User: What surface does this nanobody cover on its target, a Pseudomonas protein with a competence protein CoiA nuclease-like domain?

Target: MTPDAFTHDDQPVYASDYTTNEWDALKARSLENPFAFKMGCCSSRAILKTSINGLQFFAHYSDECATAPETKWHIAGKDMVLGALNLYGVNPRMEVSGGTGKDRWKADVYFEFGDRKIAIELQRSYQHLRDFVRRQERYERYGVECYWLVRDEVAKPLSKSILRKRWIEEFNRTMPPDSFFVNLPTFFFGILNPEADVHVNVHSPRLSTSHFELLAAIFSNDLRWNGKHWSITPDTAG

Starting nanobody: QVQLQESGGGLVQAGGSLRLSCAASGNTKSGENFGWYRQAPGKEREFVAAIFKTGLTAYADSVKGRFTISRDNAKNTVYLQMNSLKPEDTAVYYCASFDIYYWGQGTQVTVSS

Here is the predicted structure of the unmutated complex.
Amino acid sequence: MTPDAFTHDDQPVYASDYTTNEWDALKARSLENPFAFKMGCCSSRAILKTSINGLQFFAHYSDECATAPETKWHIAGKDMVLGALNLYGVNPRMEVSGGTGKDRWKADVYFEFGDRKIAIELQRSYQHLRDFVRRQERYERYGVECYWLVRDEVAKPLSKSILRKRWIEEFNRTMPPDSFFVNLPTFFFGILNPEADVHVNVHSPRLSTSHFELLAAIFSNDLRWNGKHWSITPDTAG
Amino acid sequence: QVQLQESGGGLVQAGGSLRLSCAASGNTKSGENFGWYRQAPGKEREFVAAIFKTGLTAYADSVKGRFTISRDNAKNTVYLQMNSLKPEDTAVYYCASFDIYYWGQGTQVTVSS
Repeated sequence: MTPDAFTHDDQPVYASDYTTNEWDALKARSLENPFAFKMGCCSSRAILKTSINGLQFFAHYSDECATAPETKWHIAGKDMVLGALNLYGVNPRMEVSGGTGKDRWKADVYFEFGDRKIAIELQRSYQHLRDFVRRQERYERYGVECYWLVRDEVAKPLSKSILRKRWIEEFNRTMPPDSFFVNLPTFFFGILNPEADVHVNVHSPRLSTSHFELLAAIFSNDLRWNGKHWSITPDTAG
Repeated sequence: QVQLQESGGGLVQAGGSLRLSCAASGNTKSGENFGWYRQAPGKEREFVAAIFKTGLTAYADSVKGRFTISRDNAKNTVYLQMNSLKPEDTAVYYCASFDIYYWGQGTQVTVSS
């Protein structure tokens, strides 16, 4: 995982490694010394910020960076997930690591609910379908459930790869008529749009919902594969 | 914007039941996703239950099986049925809209042993 920023001496730093008090002290130092930190993506001056929902992050001092759109998406997405999980009182943690050696993993957002361990991955950059599957299986080996939120630009090639895989393997190269064929039971993914209407800012094939409802469905175990696609099944006591 | 008014709190013996109501009013369809929260003296506010526009419900582990959230869309009212109450359920209970982070004034629930 690429470090969020570097010190002047090129030592990696991660915003999640600091308590609130440590972070606030570093913010003061970064304002006093313009050379204290530099961004990992472009080496320009970094400053330290805390979002309205308490997310600690490094930002460019200048707003001009070629990688800014996916970085902005990732920060906004983590903040939205953090905010919702804080409202639910599930005590989320950011950038949690586990595993050893080649099997090491790092979750963007992690929480526990009862005996369940849950990771929310916010995927901002291209990742091949085989790597989604490999990373999902790694989480499973450590008893961690993983749910993916992706940028639209990530979802497009992923959906094409899923459709091609199923078209070849299940449908004998006959074009399927329904969007459920861009789903796999292996893992869930949803397209998160932080700038969309808060009531409908997550989309997956056959699913349009809010990140609030999606996260609630995850910890309530109501986001399930129904044999064709992932769905949220409301509990309507009869 | 949504206006929220809680009612139904009171004093009850352990093992008893109460039903809280949250009347929602307003002209904007900004949110149909509601929750109940509670805050005991000297403690932080904690999540109790949520109900979403789709009818999905969610519960904190501490109240699962004892509390039921529901809604009556015709009355724009959200309910929290609290059964098998325990002294540790004593708190001020707040109704909230997730979409606008707006809270009611709260209603006191006191469970005596």

Advisor: It covers a mostly helical patch: the target's Leu87 and Tyr88, the stretch from Phe212 to Phe219, and nearby loop residues such as His199. Numbering runs sequentially along each chain, without an antibody scheme. All structures and outcomes here come from computer prediction, not from experimental measurement.

User: What does F52V+L56V do in the nanobody's CDR2?

Advisor: It ranks worse than the start. Phe52 lies against the target's Phe212, Glu213 and Ala216, while Leu56 reaches Glu213, Ala217, Asp222 and Ile232. Two short valines may leave that surface underfilled, though the variant cannot be placed reliably.

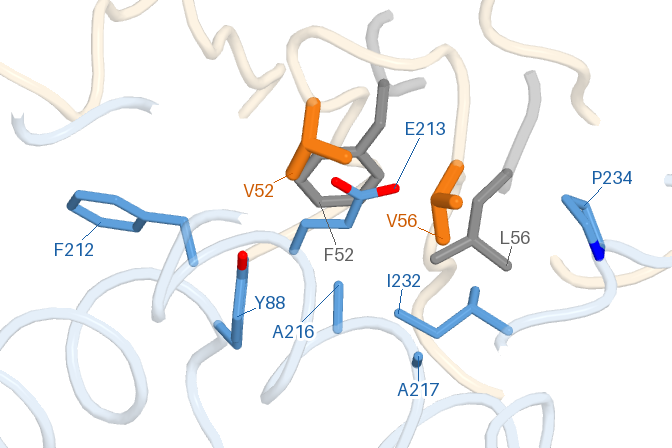
F52V and L56V near the target's Phe212, Glu213 and Ile232, with old side chains gray, new ones orange and target residues blue. Only one of the repeated predictions is pictured each time, with dashes for its possible hydrogen bonds; some don't hold up in repeat predictions, and the text doesn't count them.

User: And K53R+A58Y+F98L?

Advisor: Predicted affinity is lower, so the start remains the running best. In CDR2, Lys53 has no consistent partner and Ala58 touches the target's Phe219; in CDR3, Phe98 meets the target's Tyr88. The new pose is uncertain, and no single mutation can be blamed.

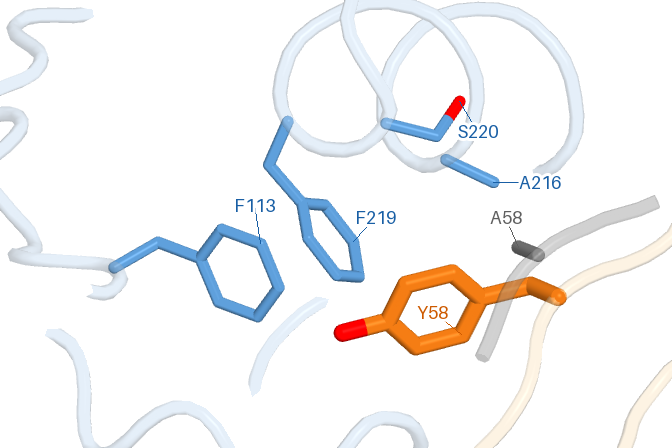
A58Y beside the target's Phe113, Ala216, Phe219 and Ser220.

User: What about Y59R+Y101W?

Advisor: The pair is predicted to weaken binding. CDR2's Tyr59 only grazes the target, while CDR3's Tyr101 rests on its Leu87 and Phe212. Added charge or a bulkier ring could be responsible, but there is no dependable pose to show which.

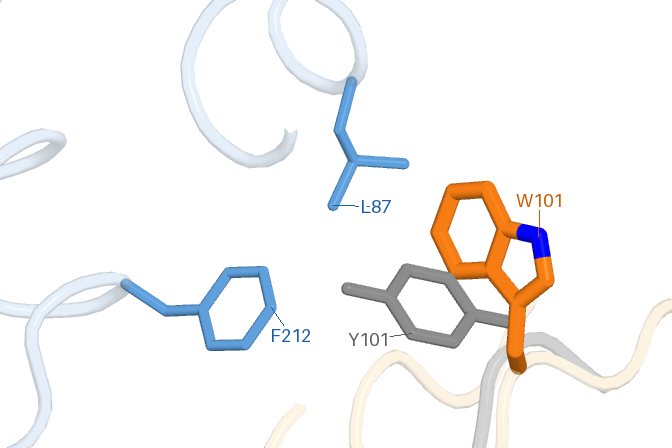
Y101W with the target's Leu87 and Phe212.

User: How does L56R+I100Y+Y101Q fare?

Advisor: It ranks far better and becomes the running best. Arg56 keeps leucine's contacts with the target's Glu213 and Ile232 and adds a salt bridge to Glu213. Position 100 in CDR3 has no steady partner before or after, and Gln101 gives up tyrosine's contacts, while the binder's Phe98 gains the target's Leu87 and Phe212. The charge pairing is a plausible cause, although the three mutations are not separated.

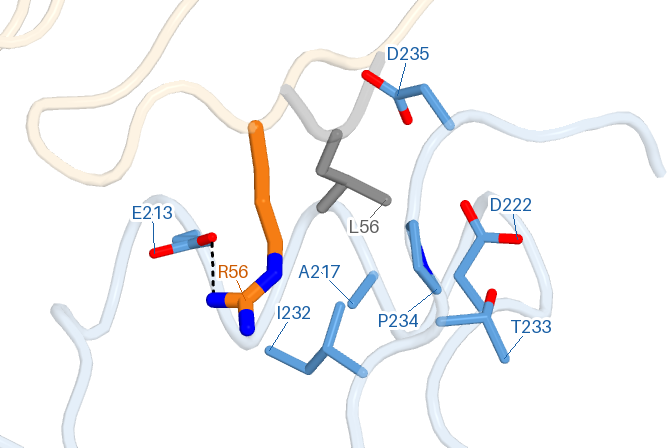
L56R among the target's Glu213, Asp222 and Ile232.

User: What if F98L is added alone?

Advisor: Predicted affinity is higher, and Leu98 is carried forward. Of phenylalanine's target partners, Leu87, Tyr88 and Phe212, leucine keeps only Phe212. However, the binder's Asn33 gains a hydrogen bond to the target's Ser210, and Tyr100 reaches the target's Val198. The smaller side chain may let the loops settle differently.

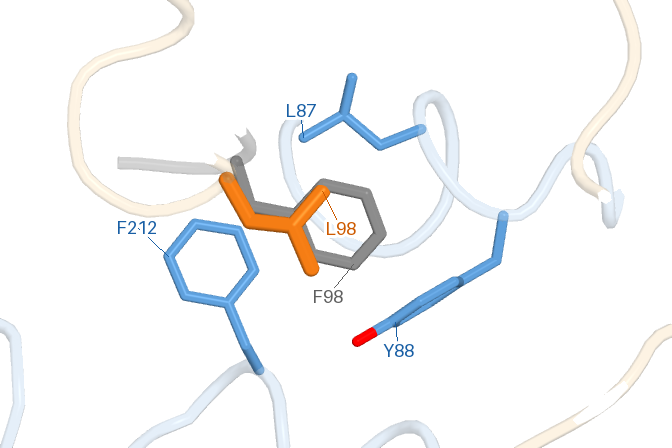
F98L near the target's Leu87, Tyr88 and Phe212.

User: And T54N+D99H?

Advisor: This design is predicted to destabilize the complex greatly. CDR2's Thr54 hydrogen-bonds to the target's Glu213, and CDR3's Asp99 to its His199 while touching Val198. Both polar pairings may be disrupted, but the variant's placement is too uncertain to tell.

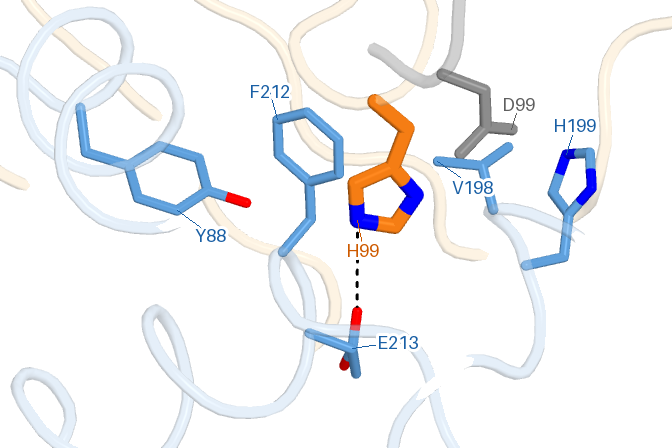
D99H near the target's Val198 and His199.

User: What does F52N do?

Advisor: Predicted affinity is much lower, and no convincing pose emerges. A small polar amide probably cannot replace the broad, nonpolar ring that covers the target's Phe212, Glu213 and Ala216.

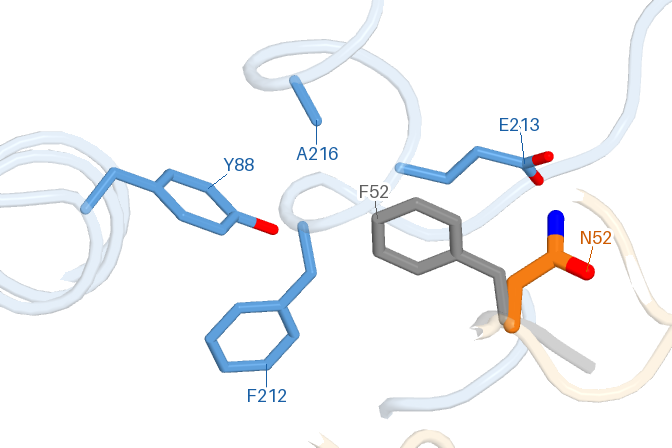
F52N laid onto the earlier design's pose, by the target's Phe212, Glu213 and Ala216.

User: How about K53R by itself?

Advisor: It ranks worse than the running best. Lys53 now rests against the target's His199, and arginine does the same with the same charge, so the contacts leave the drop unexplained.

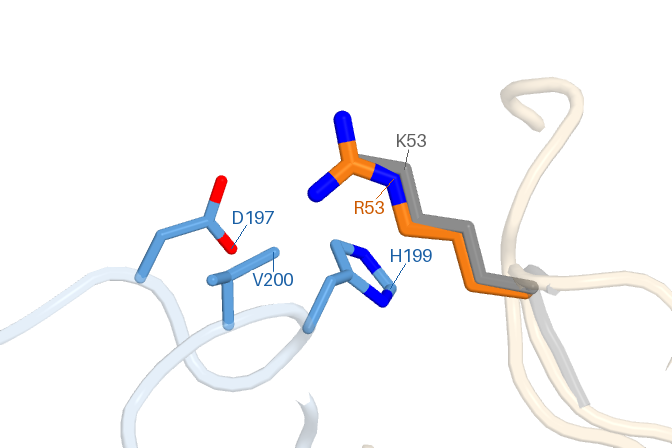
K53R beside the target's Asp197, His199 and Val200.

User: And T54S?

Advisor: It is predicted to strengthen binding, giving a new running best. Serine keeps the hydrogen bond to the target's Glu213 without threonine's additional packing, which suggests the hydroxyl is the useful part. Arg56 gains a hydrogen bond to the backbone of the target's Pro234, although the recent Asn33 and Tyr100 contacts disappear.

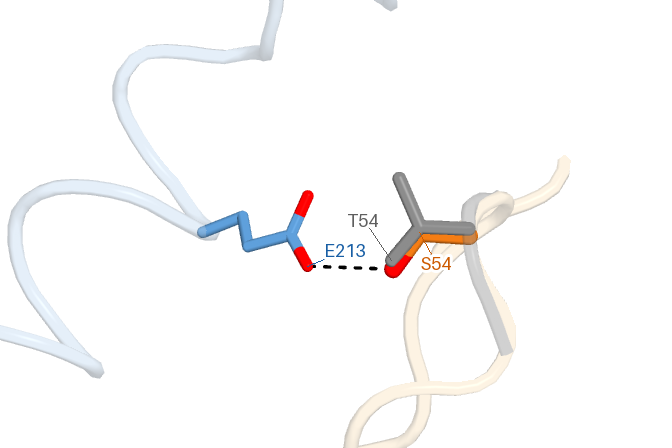
T54S next to the target's Glu213.

User: What happens with G31N+Q101G?

Advisor: The design ranks far worse. Position 31 in CDR1 only brushes the target's His199 either way, though neighboring Glu32 gains contact with it. Gln101, which by now touches the target's Leu87, loses that contact as glycine. This may contribute, as may the altered flexibility from moving glycines in two loops.

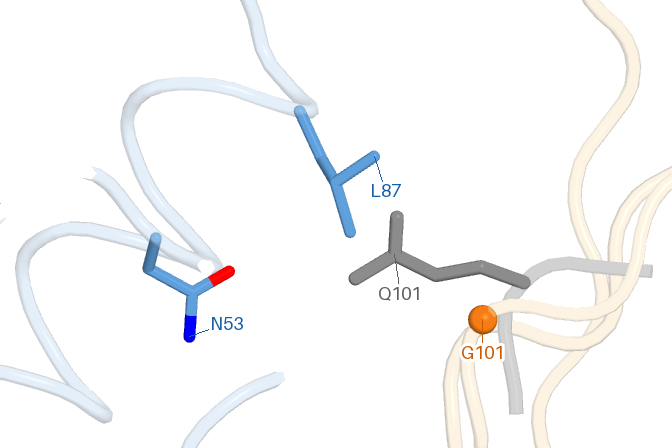
Q101G with the target's Asn53 and Leu87.

User: What about A58Y alone?

Advisor: Predicted affinity is lower. Ala58 scarcely reaches the target's Ala216 and Ser220, whereas tyrosine contacts both, plus Ala217, and hydrogen-bonds to Asp222. Meanwhile, Arg56 loses its bond to the target's Pro234, and framework Asp61 leaves the target's Phe113. In this orientation, the ring may cost its neighbors more than it adds.

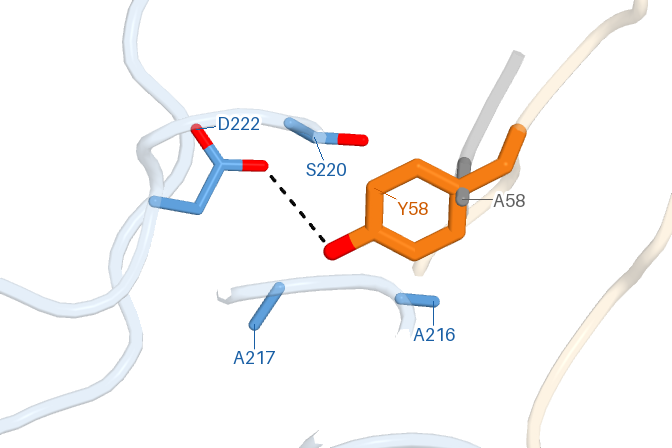
A58Y among the target's Ala216, Ala217, Ser220 and Asp222.

User: And F52Y+S54G+A58I?

Advisor: Together they are predicted to weaken binding sharply, with no trustworthy pose. They add a hydroxyl to the ring facing the target's Phe212, remove the hydroxyl that bonds to Glu213, and put a branched side chain near Ala216. Any of these CDR2 changes could be at fault.

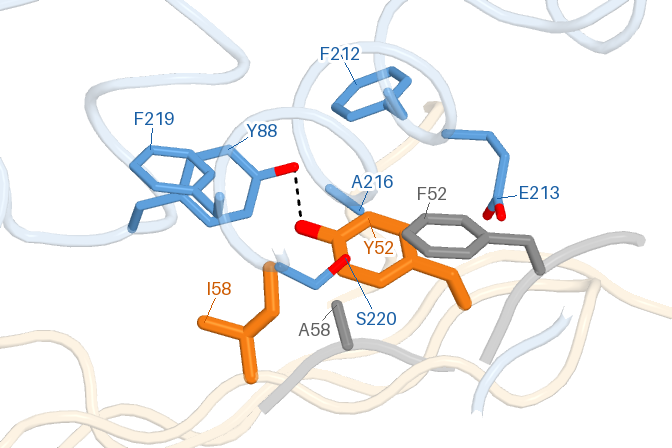
F52Y and A58I near the target's Phe212, Glu213, Ala216 and Phe219.

User: How does E32Y+A58Y do?

Advisor: It is predicted to stabilize the complex and becomes the running best. In CDR1, Tyr32 lies against the target's His199, which glutamate only skimmed. Tyr58 this time meets the target's Tyr88, Ala216 and Phe219, a largely nonpolar setting that suits a ring. Arg56 trades backbone bonds to the target's Ile232 and Pro234 for one to Thr233, and gains a salt bridge to Asp222 and contact with Asp235. Since A58Y alone ranks worse, the gain seems to need Tyr32, either for itself or in combination.

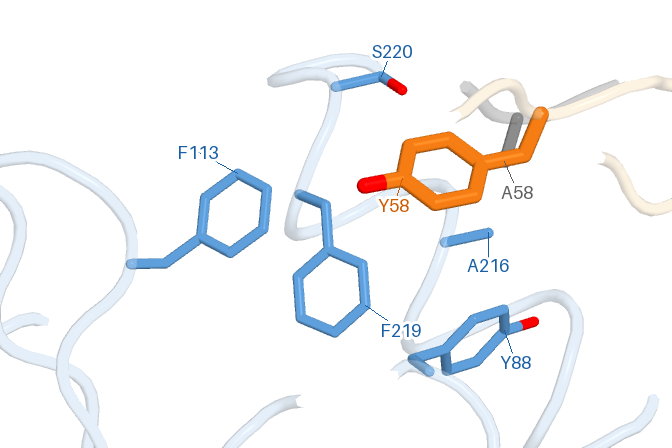
A58Y by the target's Tyr88, Ala216 and Phe219.

User: What does R56E do?

Advisor: Predicted affinity is far lower, and the binder has no well-defined placement. Arg56 forms salt bridges with the target's Glu213 and Asp222, with Asp235 alongside. Glutamate cannot make those bridges and is probably repelled by this acidic cluster.

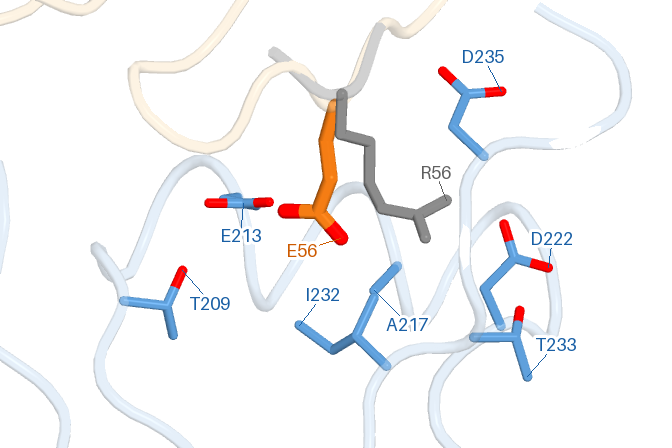
R56E laid onto the earlier design's pose, near the target's Glu213, Asp222 and Asp235.

User: And K53R on this running best?

Advisor: It ranks about the same, so lysine stays. Arginine contacts the target's His199 and Val200, where lysine only grazes His199. However, Arg56 loses its salt bridge to the target's Asp222 while regaining a backbone bond to Ile232, so the changes may cancel.

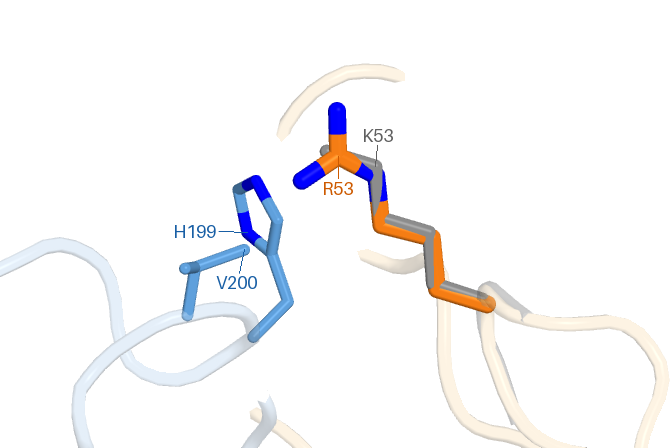
K53R with the target's His199 and Val200.

User: What about F52H?

Advisor: It ranks much worse and cannot be positioned with confidence. Histidine retains a ring, but a smaller, more polar one, which probably fits the target's Phe212, Glu213 and Ala216 less well than phenylalanine does.

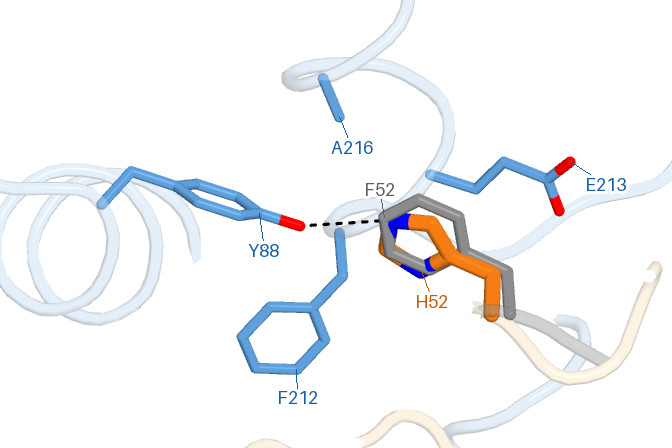
F52H near the target's Phe212, Glu213 and Ala216.

User: Which design is best overall, and what does this target want?

Advisor: The best carries E32Y+T54S+L56R+A58Y+F98L+I100Y+Y101Q. It ranks far better than the start, with a confidently predicted interface.

Final nanobody: QVQLQESGGGLVQAGGSLRLSCAASGNTKSGYNFGWYRQAPGKEREFVAAIFKSGRTYYADSVKGRFTISRDNAKNTVYLQMNSLKPEDTAVYYCASLDYQYWGQGTQVTVSS

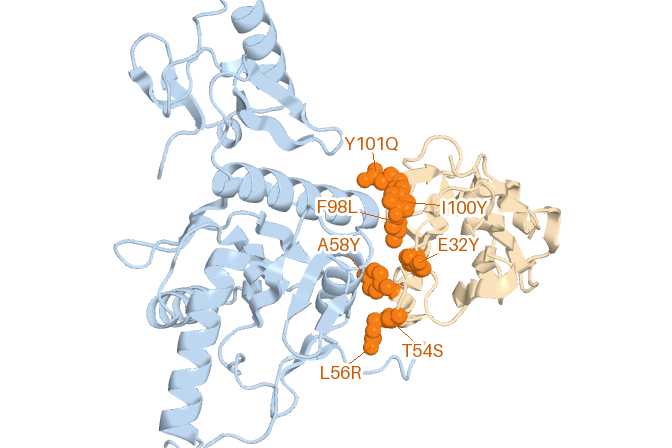
The final complex, with the target pale blue, the binder pale orange and side chains that differ from the start as orange spheres.

The predictions favor a nonpolar center with matched polar groups beside it. In CDR2, that means phenylalanine at 52 over the target's Phe212 and Ala216, a small hydroxyl at 54 for Glu213, and arginine at 56 between Glu213 and Asp222. Tyrosine at 58, against the target's Tyr88 and Phe219, is favored when paired with Tyr32 on the target's His199.

In CDR3, leucine at 98 is preferred to phenylalanine against the target's Phe212. Asp99 and Tyr100 cover the target's Val198, and Gln101 joins framework Tyr37 and Trp103 around its Leu87, though none of these is tested singly.

The predictions argue most clearly against smaller, polar residues at 52 and a negative charge at 56. Arginine at 53 brings no benefit, and designs that replace Asp99 or put glycine at 54 or 101 rank far worse, albeit alongside other mutations.